# Two helices against an archaeal phosphohydrolase

The target is a phosphohydrolase, or possibly one domain of it, from Candidatus Thermoplasmatota. The starting design is a 63-residue minibinder with two helices. All structures and changes in binding described here are computed predictions rather than measurements.

Target sequence: MEELLGEVLRRSGEAGVHGLEHALRVMKWALFLGKNVGADLEVLSVAALLHDIVRDGEDHALRSAEEARRILLAHGYDEEFADRVYLAIRDHSYSSGRVPETLEGKVLSDADKLDALGFVGIARVFQYSGSHGRTIVESLEHIREKLLTLPQEMYLETSKVLAEWLVGRVEEFLDGITKELQILDSF

Starting design: MLTEEEVEEIINEMEKKLEKLAKIYQKRLEKAKDEEEEKEILDAFFIRLLRHIKYFVKKLKEN

Computed backbone of the complex, before any changes:
Amino acid sequence: MEELLGEVLRRSGEAGVHGLEHALRVMKWALFLGKNVGADLEVLSVAALLHDIVRDGEDHALRSAEEARRILLAHGYDEEFADRVYLAIRDHSYSSGRVPETLEGKVLSDADKLDALGFVGIARVFQYSGSHGRTIVESLEHIREKLLTLPQEMYLETSKVLAEWLVGRVEEFLDGITKELQILDSF
Amino acid sequence: MLTEEEVEEIINEMEKKLEKLAKIYQKRLEKAKDEEEEKEILDAFFIRLLRHIKYFVKKLKEN
């Protein structure tokens, strides 16, 4: 339990506050979207903070939800609040195949996808690739296959509009880097 | 009633406070001498983190 919180804090330390920075950007998106649609802002804030607390093994979203529930109960939150955070985290991940059952789950899912887009999203892809041995070409393939379709997977209309704008940033990058690589191939 | 600009200001202030808190506790964690001290530091960090979140969420709801 403390070990999992230590993970969040150590990620911030090794990359400065970069590990926590993702959680905070997701929280900012979630609060903006959630206030607009009347979602529970405390549930959203805590869910965003804890949504990536488990990083290893299969079904990271479910395991993070289980750990978040355990941690919240240990720190005096009631079962209803902890269960709402659990559901939001469990169902948030695009890759898990789950569909959010709650408004907070929909907001968190959209917020997490928004952080995968735009110039920030591109930077995150290459940060991951550098740590995992993915080449530039493999990273560009990932961007084309996974990020450009995210607007169609948004639950909220506001999220879709924002995602389309951020995809425009991703398309601008892809056009630029493709042209540069084509120039090099012409030499 | 809060304007969109005021909501953004509150959210940005919260982010800055939480980042600052994380940097303080990161430095303490680096200096921890054993696992017992690490657990104490992490527990204190979590309590403070949730307290700040509760404060800012209340500001977003009431103002």
């Amino acid at each position: 339990m403390e070990e999992l919180l230590g993970e969040v804090l150590r990620r911030s330390g090794e990359a400065g506050v970069h590990g926590l920075e993702h959680a905070l950007r997701v929280m900012k998106w979630a609060l903006f979207l959630g206030k607009n649609v009347g979602a529970d802002l405390e549930v959203l804030s805590v869910a965003a903070l804890l949504h990536d607390i488990v990083r290893d093994g299969e079904d990271h979203a479910l395991r993070s939800a289980e750990e978040a529930r355990r941690i919240l109960l240990a720190h005096g939150y009631d079962e209803e609040f902890a269960d709402r955070v659990y559901l939001a985290i469990r169902d948030h991940s695009y890759s898990s195949g789950r569909v959010p059952e709650t408004l907070e789950g929909k907001v968190l899912s959209d917020a997490d996808k928004l952080d995968a887009l735009g110039f920030v999203g591109i930077a995150r892809v290459f940060q991951y690739s550098g740590s995992h041995g993915r080449t530039i070409v493999e990273s560009l393939e990932h961007i084309r296959e996974k990020l450009l379709t995210l607007p169609q997977e948004m639950y909220l209309e506001t999220s879709k509009v924002l995602a389309e704008w951020l995809v425009g940033r991703v398309e601008e990058f892809l056009d630029g880097i493709t042209k540069e690589l084509q120039i090099l191939d012409s030499f | 009633m809060l304007t969109e600009e005021e909501v953004e200001e509150i959210i940005n202030e919260m982010e800055k406070k939480l980042e600052k808190l994380a940097k303080i506790y990161q430095k303490r964690l680096e200096k921890a001498k054993d696992e017992e001290e690490e657990k104490e530091i992490l527990d204190a960090f979590f309590i403070r983190l949730l307290r700040h979140i509760k404060y800012f969420v209340k500001k977003l709801k009431e103002n």

The binder lies across a mostly helical surface. Along its first helix, I11, M14 and L18 cover the target's L24, M27, K28 and L31, while N12 hydrogen-bonds to target K28 and E15 forms a salt bridge with it. Binder Y25, L29, L42 and F45 gather around target L9. Along the second helix, F46 meets target L5, I71 and H75, L50 meets target Y77, and V57 and L60 reach target L41.

Each step makes one or more replacements in the reference, the best design up to that point, and is compared with it.

## Step 1: F45P

Proline replaces binder F45, whose ring rests on target L9. The variant is a much poorer predicted binder and is set aside. It has no reliably modelled position on the target. Proline lacks a backbone amide hydrogen and covers little surface, so it probably both disturbs the second helix and exposes L9.

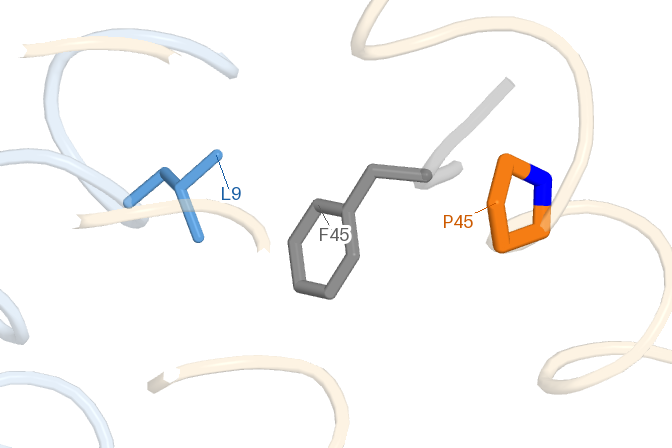
F45P, laid onto the earlier design's pose beside target L9, with the old side chain gray, the new one orange and target residues blue. The close-ups each come from a single predicted structure, whose polar contacts are dashed; the text follows the consensus of the predictions, so the two can differ.

## Step 2: A22L/K39R/L50E

Binder A22 only grazes target L9 and L20, K39 lies against target E2, and L50 against target Y77. With all three replaced, the design underperforms badly in silico and is dropped. Its placement is too uncertain for contacts to be read. A carboxylate in the largely nonpolar surroundings of position 50 is a plausible cause, though the other replacements may contribute.

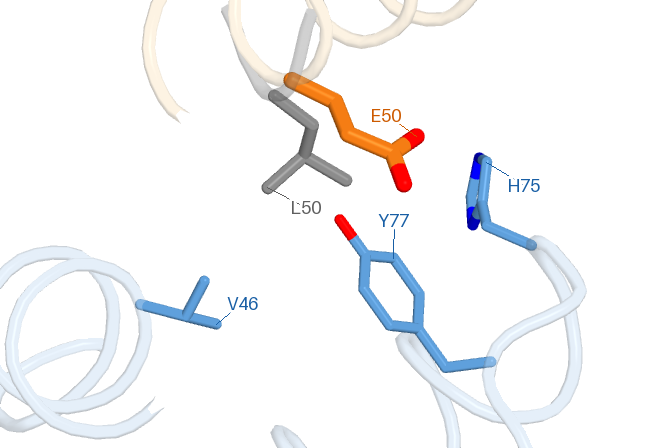
L50E, laid onto the earlier design's pose, with target V46, H75 and Y77.

## Step 3: E38N

Binder E38, in marginal contact with target R10, becomes a shorter, neutral asparagine. Predicted binding is essentially unchanged, so the reference stays. N38 makes no lasting contact with the target, which suggests that the glutamate contributes little in this design.

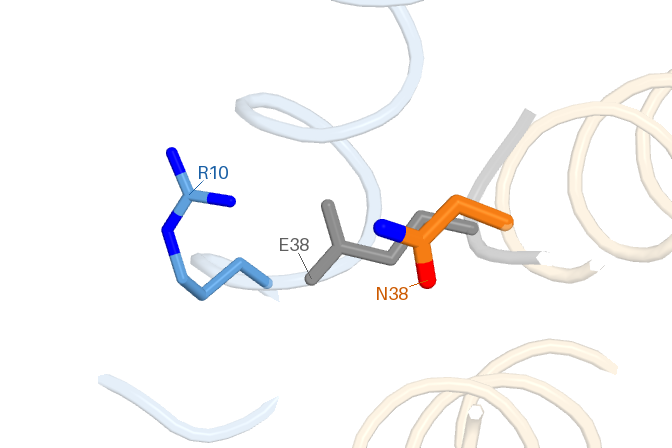
E38N with target R10.

## Step 4: E15R/F46N

These replacements affect both helices: binder E15 pairs with target K28, and F46 sits against target L5, I71 and H75. The result is a far poorer predicted binder, with no dependable binding geometry, and is discarded. Arginine would bring a positive charge up to the lysine, and asparagine would leave a greasy patch poorly covered. Either could account for the loss.

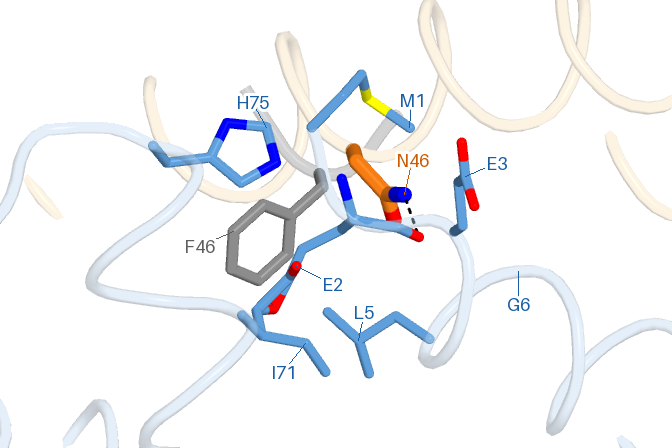
F46N with target residues including L5, I71 and H75.

## Step 5: Y25P

Proline takes the place of binder Y25, a first-helix residue touching target L9. In silico the variant underperforms by a wide margin, and the tyrosine stays. No clear arrangement of the complex emerges. A disrupted helix is a likely explanation, so the result says little about the need for the ring itself.

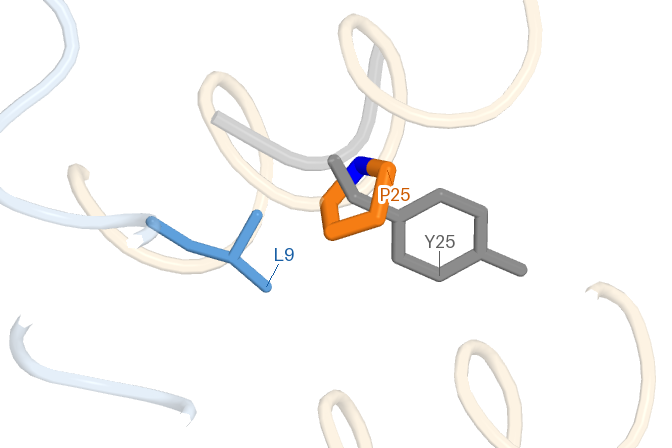
Y25P with target L9.

## Step 6: L29D

Binder L29 leans on target L9 and R10. Exchanging it for aspartate gives a much poorer predicted binder that finds no convincing seat and is not kept. Although an acid might pair with R10, it cannot replace the nonpolar contact with L9. Aspartate also favors helices less than leucine does, and several target glutamates lie nearby.

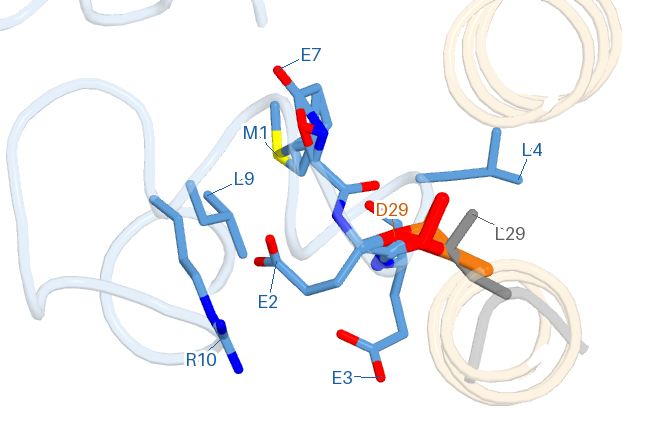
L29D with target residues including E2, E3, E7, L9 and R10.

## Step 7: L42I

Binder L42, in contact with target E2, G6 and L9, changes to its isomer isoleucine. The variant outperforms the reference in silico and takes its place. I42 retains E2 and G6 but touches L5 instead of L9. Glycine leaves a shallow spot on the target helix, and a side chain that branches nearer the backbone may fit it more closely.

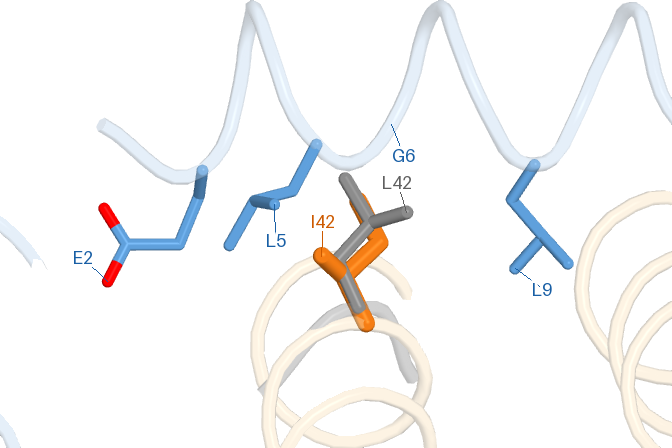
L42I with target E2, L5, G6 and L9.

## Step 8: E15Q/F46E

Binder E15 now touches target L24 as well as pairing with K28, while F46 still covers target L5, I71 and H75. This double replacement underperforms severely in silico and is abandoned. The complex cannot be modelled with confidence. Glutamine gives up the charge pairing, and glutamate puts an acid on a nonpolar patch near target E2. As in step 4, the two effects cannot be separated.

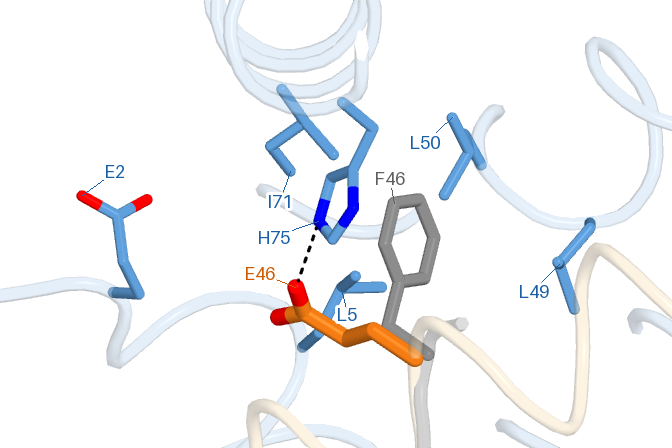
F46E with target E2, L5, L49, L50, I71 and H75.

## Step 9: A22V

Valine enlarges binder A22, which only brushes target L9, S12 and L20. The variant is neither a better nor a poorer predicted binder, and the reference stands. V22 settles against target L20, and binder Q26 gains a hydrogen bond to the backbone of target L9. However, binder E15 and E19 lose target L24, and binder L18 loses target M27. The gains and losses may simply cancel.

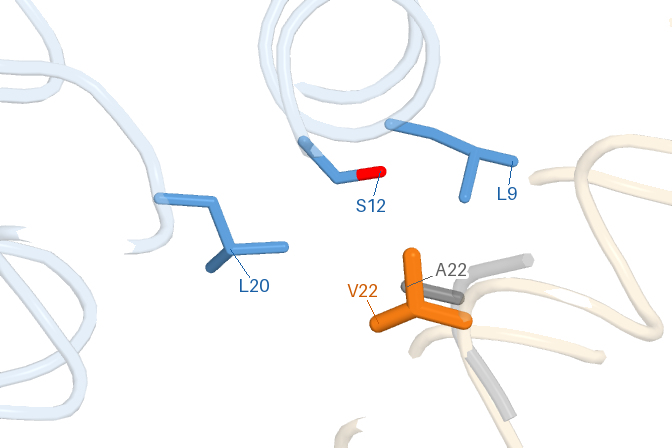
A22V with target L9, S12 and L20.

## Step 10: E8L

Binder E8 lies just within reach of target F32. Leucine here makes a better predicted binder, which becomes the reference. L8 rests against the aromatic ring, while binder I42 loses its contact with target E2. Leucine probably shields the ring from water better than a charged side chain can, extending the hydrophobic interface along the first helix.

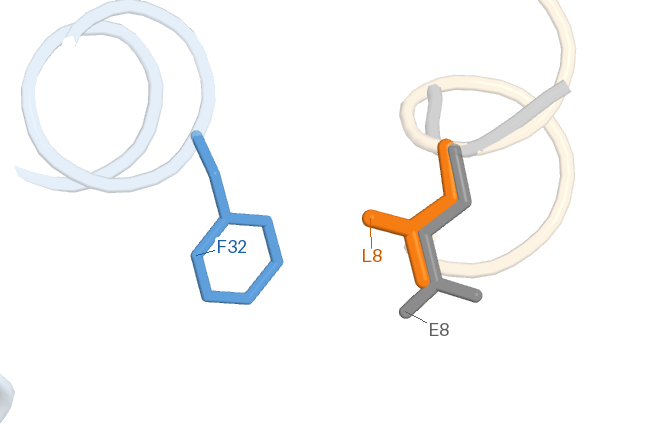
E8L with target F32.

## Step 11: E4I/K39P

Binder E4 also lies against target F32, and K39 against target E2. Replacing both yields a far poorer predicted binder, and neither replacement is retained. I4 scarcely reaches F32, and P39 has no steady partner. Binder L18 also loses target M27, and K54 loses target E42. Proline may distort the second helix, but the isoleucine cannot be cleared of a part in the decline.

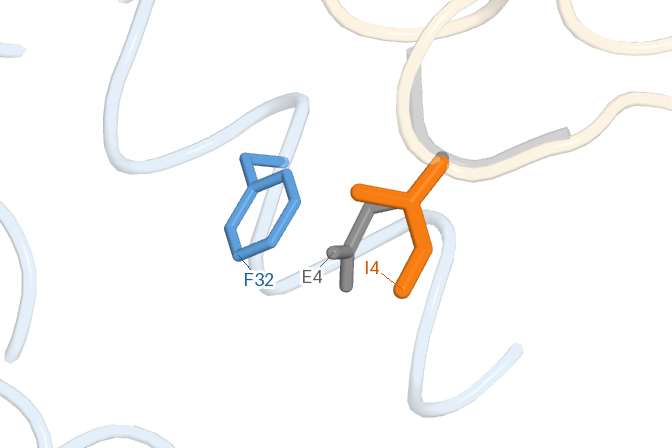
E4I with target F32.

## Step 12: M14L/L50F

Binder M14 touches target M27 and L31, whereas L50 touches only target Y77. The double variant outperforms the reference in silico, and both replacements are carried forward.

L14 keeps only M27, but F50 spreads across target V46, I71, L72, H75 and Y77. Elsewhere, binder L18 gains target L49, A22 gains target L20, and L29 gains target G6, while binder Y25 and L49 loosen from target L9 and L49, respectively. A ring filling a hollow that leucine left partly empty is an attractive explanation, consistent with step 2, although neither replacement is tested alone.

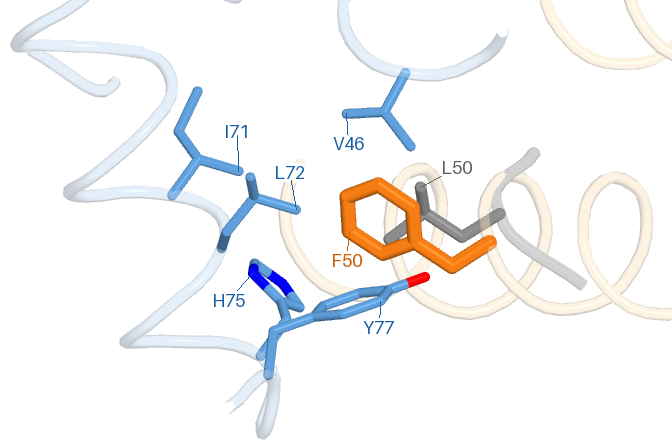
L50F with target V46, I71, L72, H75 and Y77.

## Step 13: L2Y/F45S/L49K

Binder L2, in a loop, has only a glancing contact with target K35. F45 covers target L9, and binder L49 lightly touches the target's own L49. The triple variant underperforms heavily in silico and is set aside, with no trustworthy position on the target. Serine would uncover L9, as proline presumably does in step 1, and lysine would carry charge into a nonpolar region. Their shares, and that of the tyrosine, are unknown.

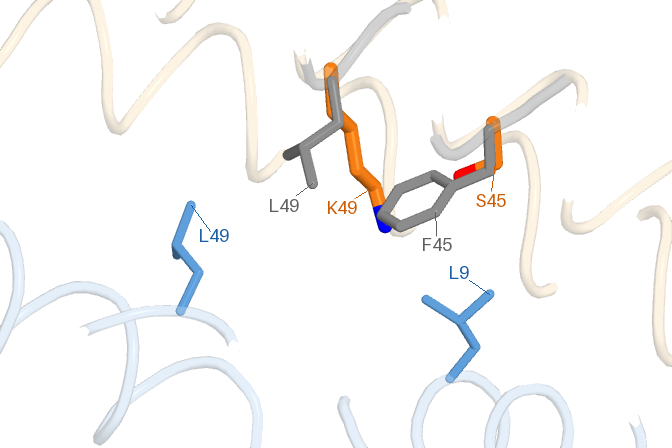
L49K and F45S, laid onto the earlier design's pose, with target L9 and L49.

## Step 14: A22V

Valine is tried at binder position 22 in a reference whose alanine already rests on target L20. The two designs are about level in silico, so alanine stays. V22 keeps the L20 contact. Binder Q26 gains a hydrogen bond to target S12 but leaves target R10, and binder F46 loses target L50. The site appears to accept valine without rewarding it.

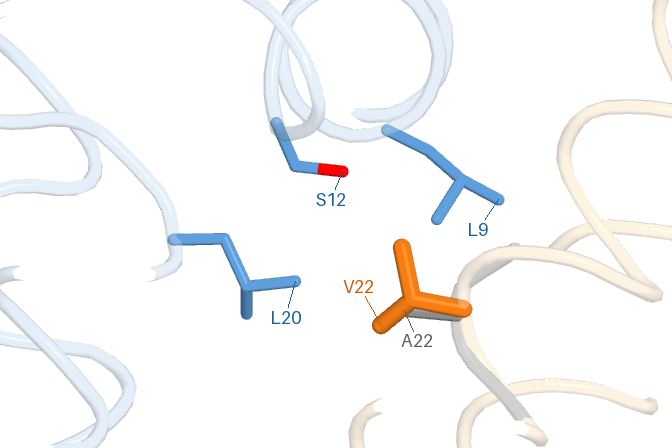
A22V with target L9, S12 and L20.

## Step 15: L18I/E19R/A22V

Binder L18 contacts target L24, M27 and L49, E19 contacts target L24, and A22 contacts target L20. Together, the replacements give a better predicted binder, which is adopted as the reference.

All three positions keep their partners, and R19 adds a salt bridge to target E21. Binder Q26 and F46 lose the same contacts as in step 14. Since A22V alone makes no clear difference, the gain probably involves the other replacements. Turning an acid near E21 into a base is the most visible reason, but a better fit by I18 remains possible.

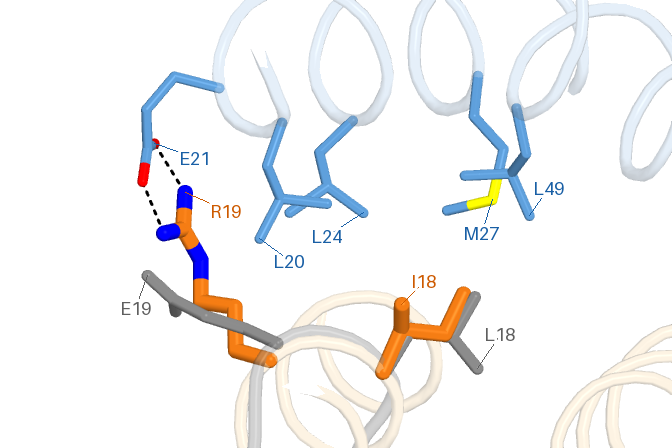
L18I and E19R with target L20, E21, L24, M27 and L49.

## The resulting design

The best design overall is that of step 15, carrying E8L/M14L/L18I/E19R/A22V/L42I/L50F. It is a far better predicted binder than the starting design, and its interface is modelled with confidence.

Final design: MLTEEEVLEIINELEKKIRKLVKIYQKRLEKAKDEEEEKEIIDAFFIRLFRHIKYFVKKLKEN

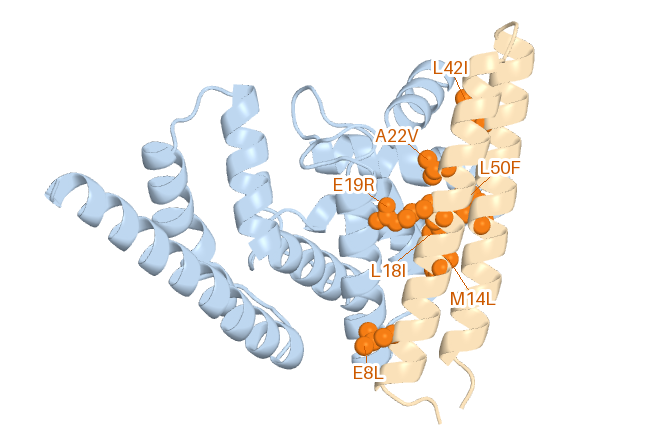
The final complex, with the target pale blue, the binder pale orange and side chains that differ from the start as orange spheres.

## What the target asks of a binder

The predictions favor two intact helices with a broad hydrophobic face. On the first, binder L8 and I11 cover target F32 and L31, and aliphatic residues at 14 and 18 cover target M27 and L24. Alanine or valine serves at 22, beside target L20. Target L9 is best met by nonpolar residues such as binder L29 and F45.

On the second helix, the predictions favor isoleucine at 42, over target L5 and G6, and aromatic rings at 46 and 50, against the patch around target I71 and H75. Binder I53, V57 and L60 continue this face, though they are never varied.

The favored charges complement the target: binder E15 opposite K28, and R19 opposite E21. The evidence for these pairs, and for positions 14, 18, 46 and 50, comes from combined replacements and is less direct than that for L8 and I42.

The predictions argue against proline in the contacting helices and against polar or charged side chains at binder positions 29, 45, 46, 49 and 50. Every variant with such a replacement is a much poorer predicted binder, although only F45P, Y25P and L29D are tested singly.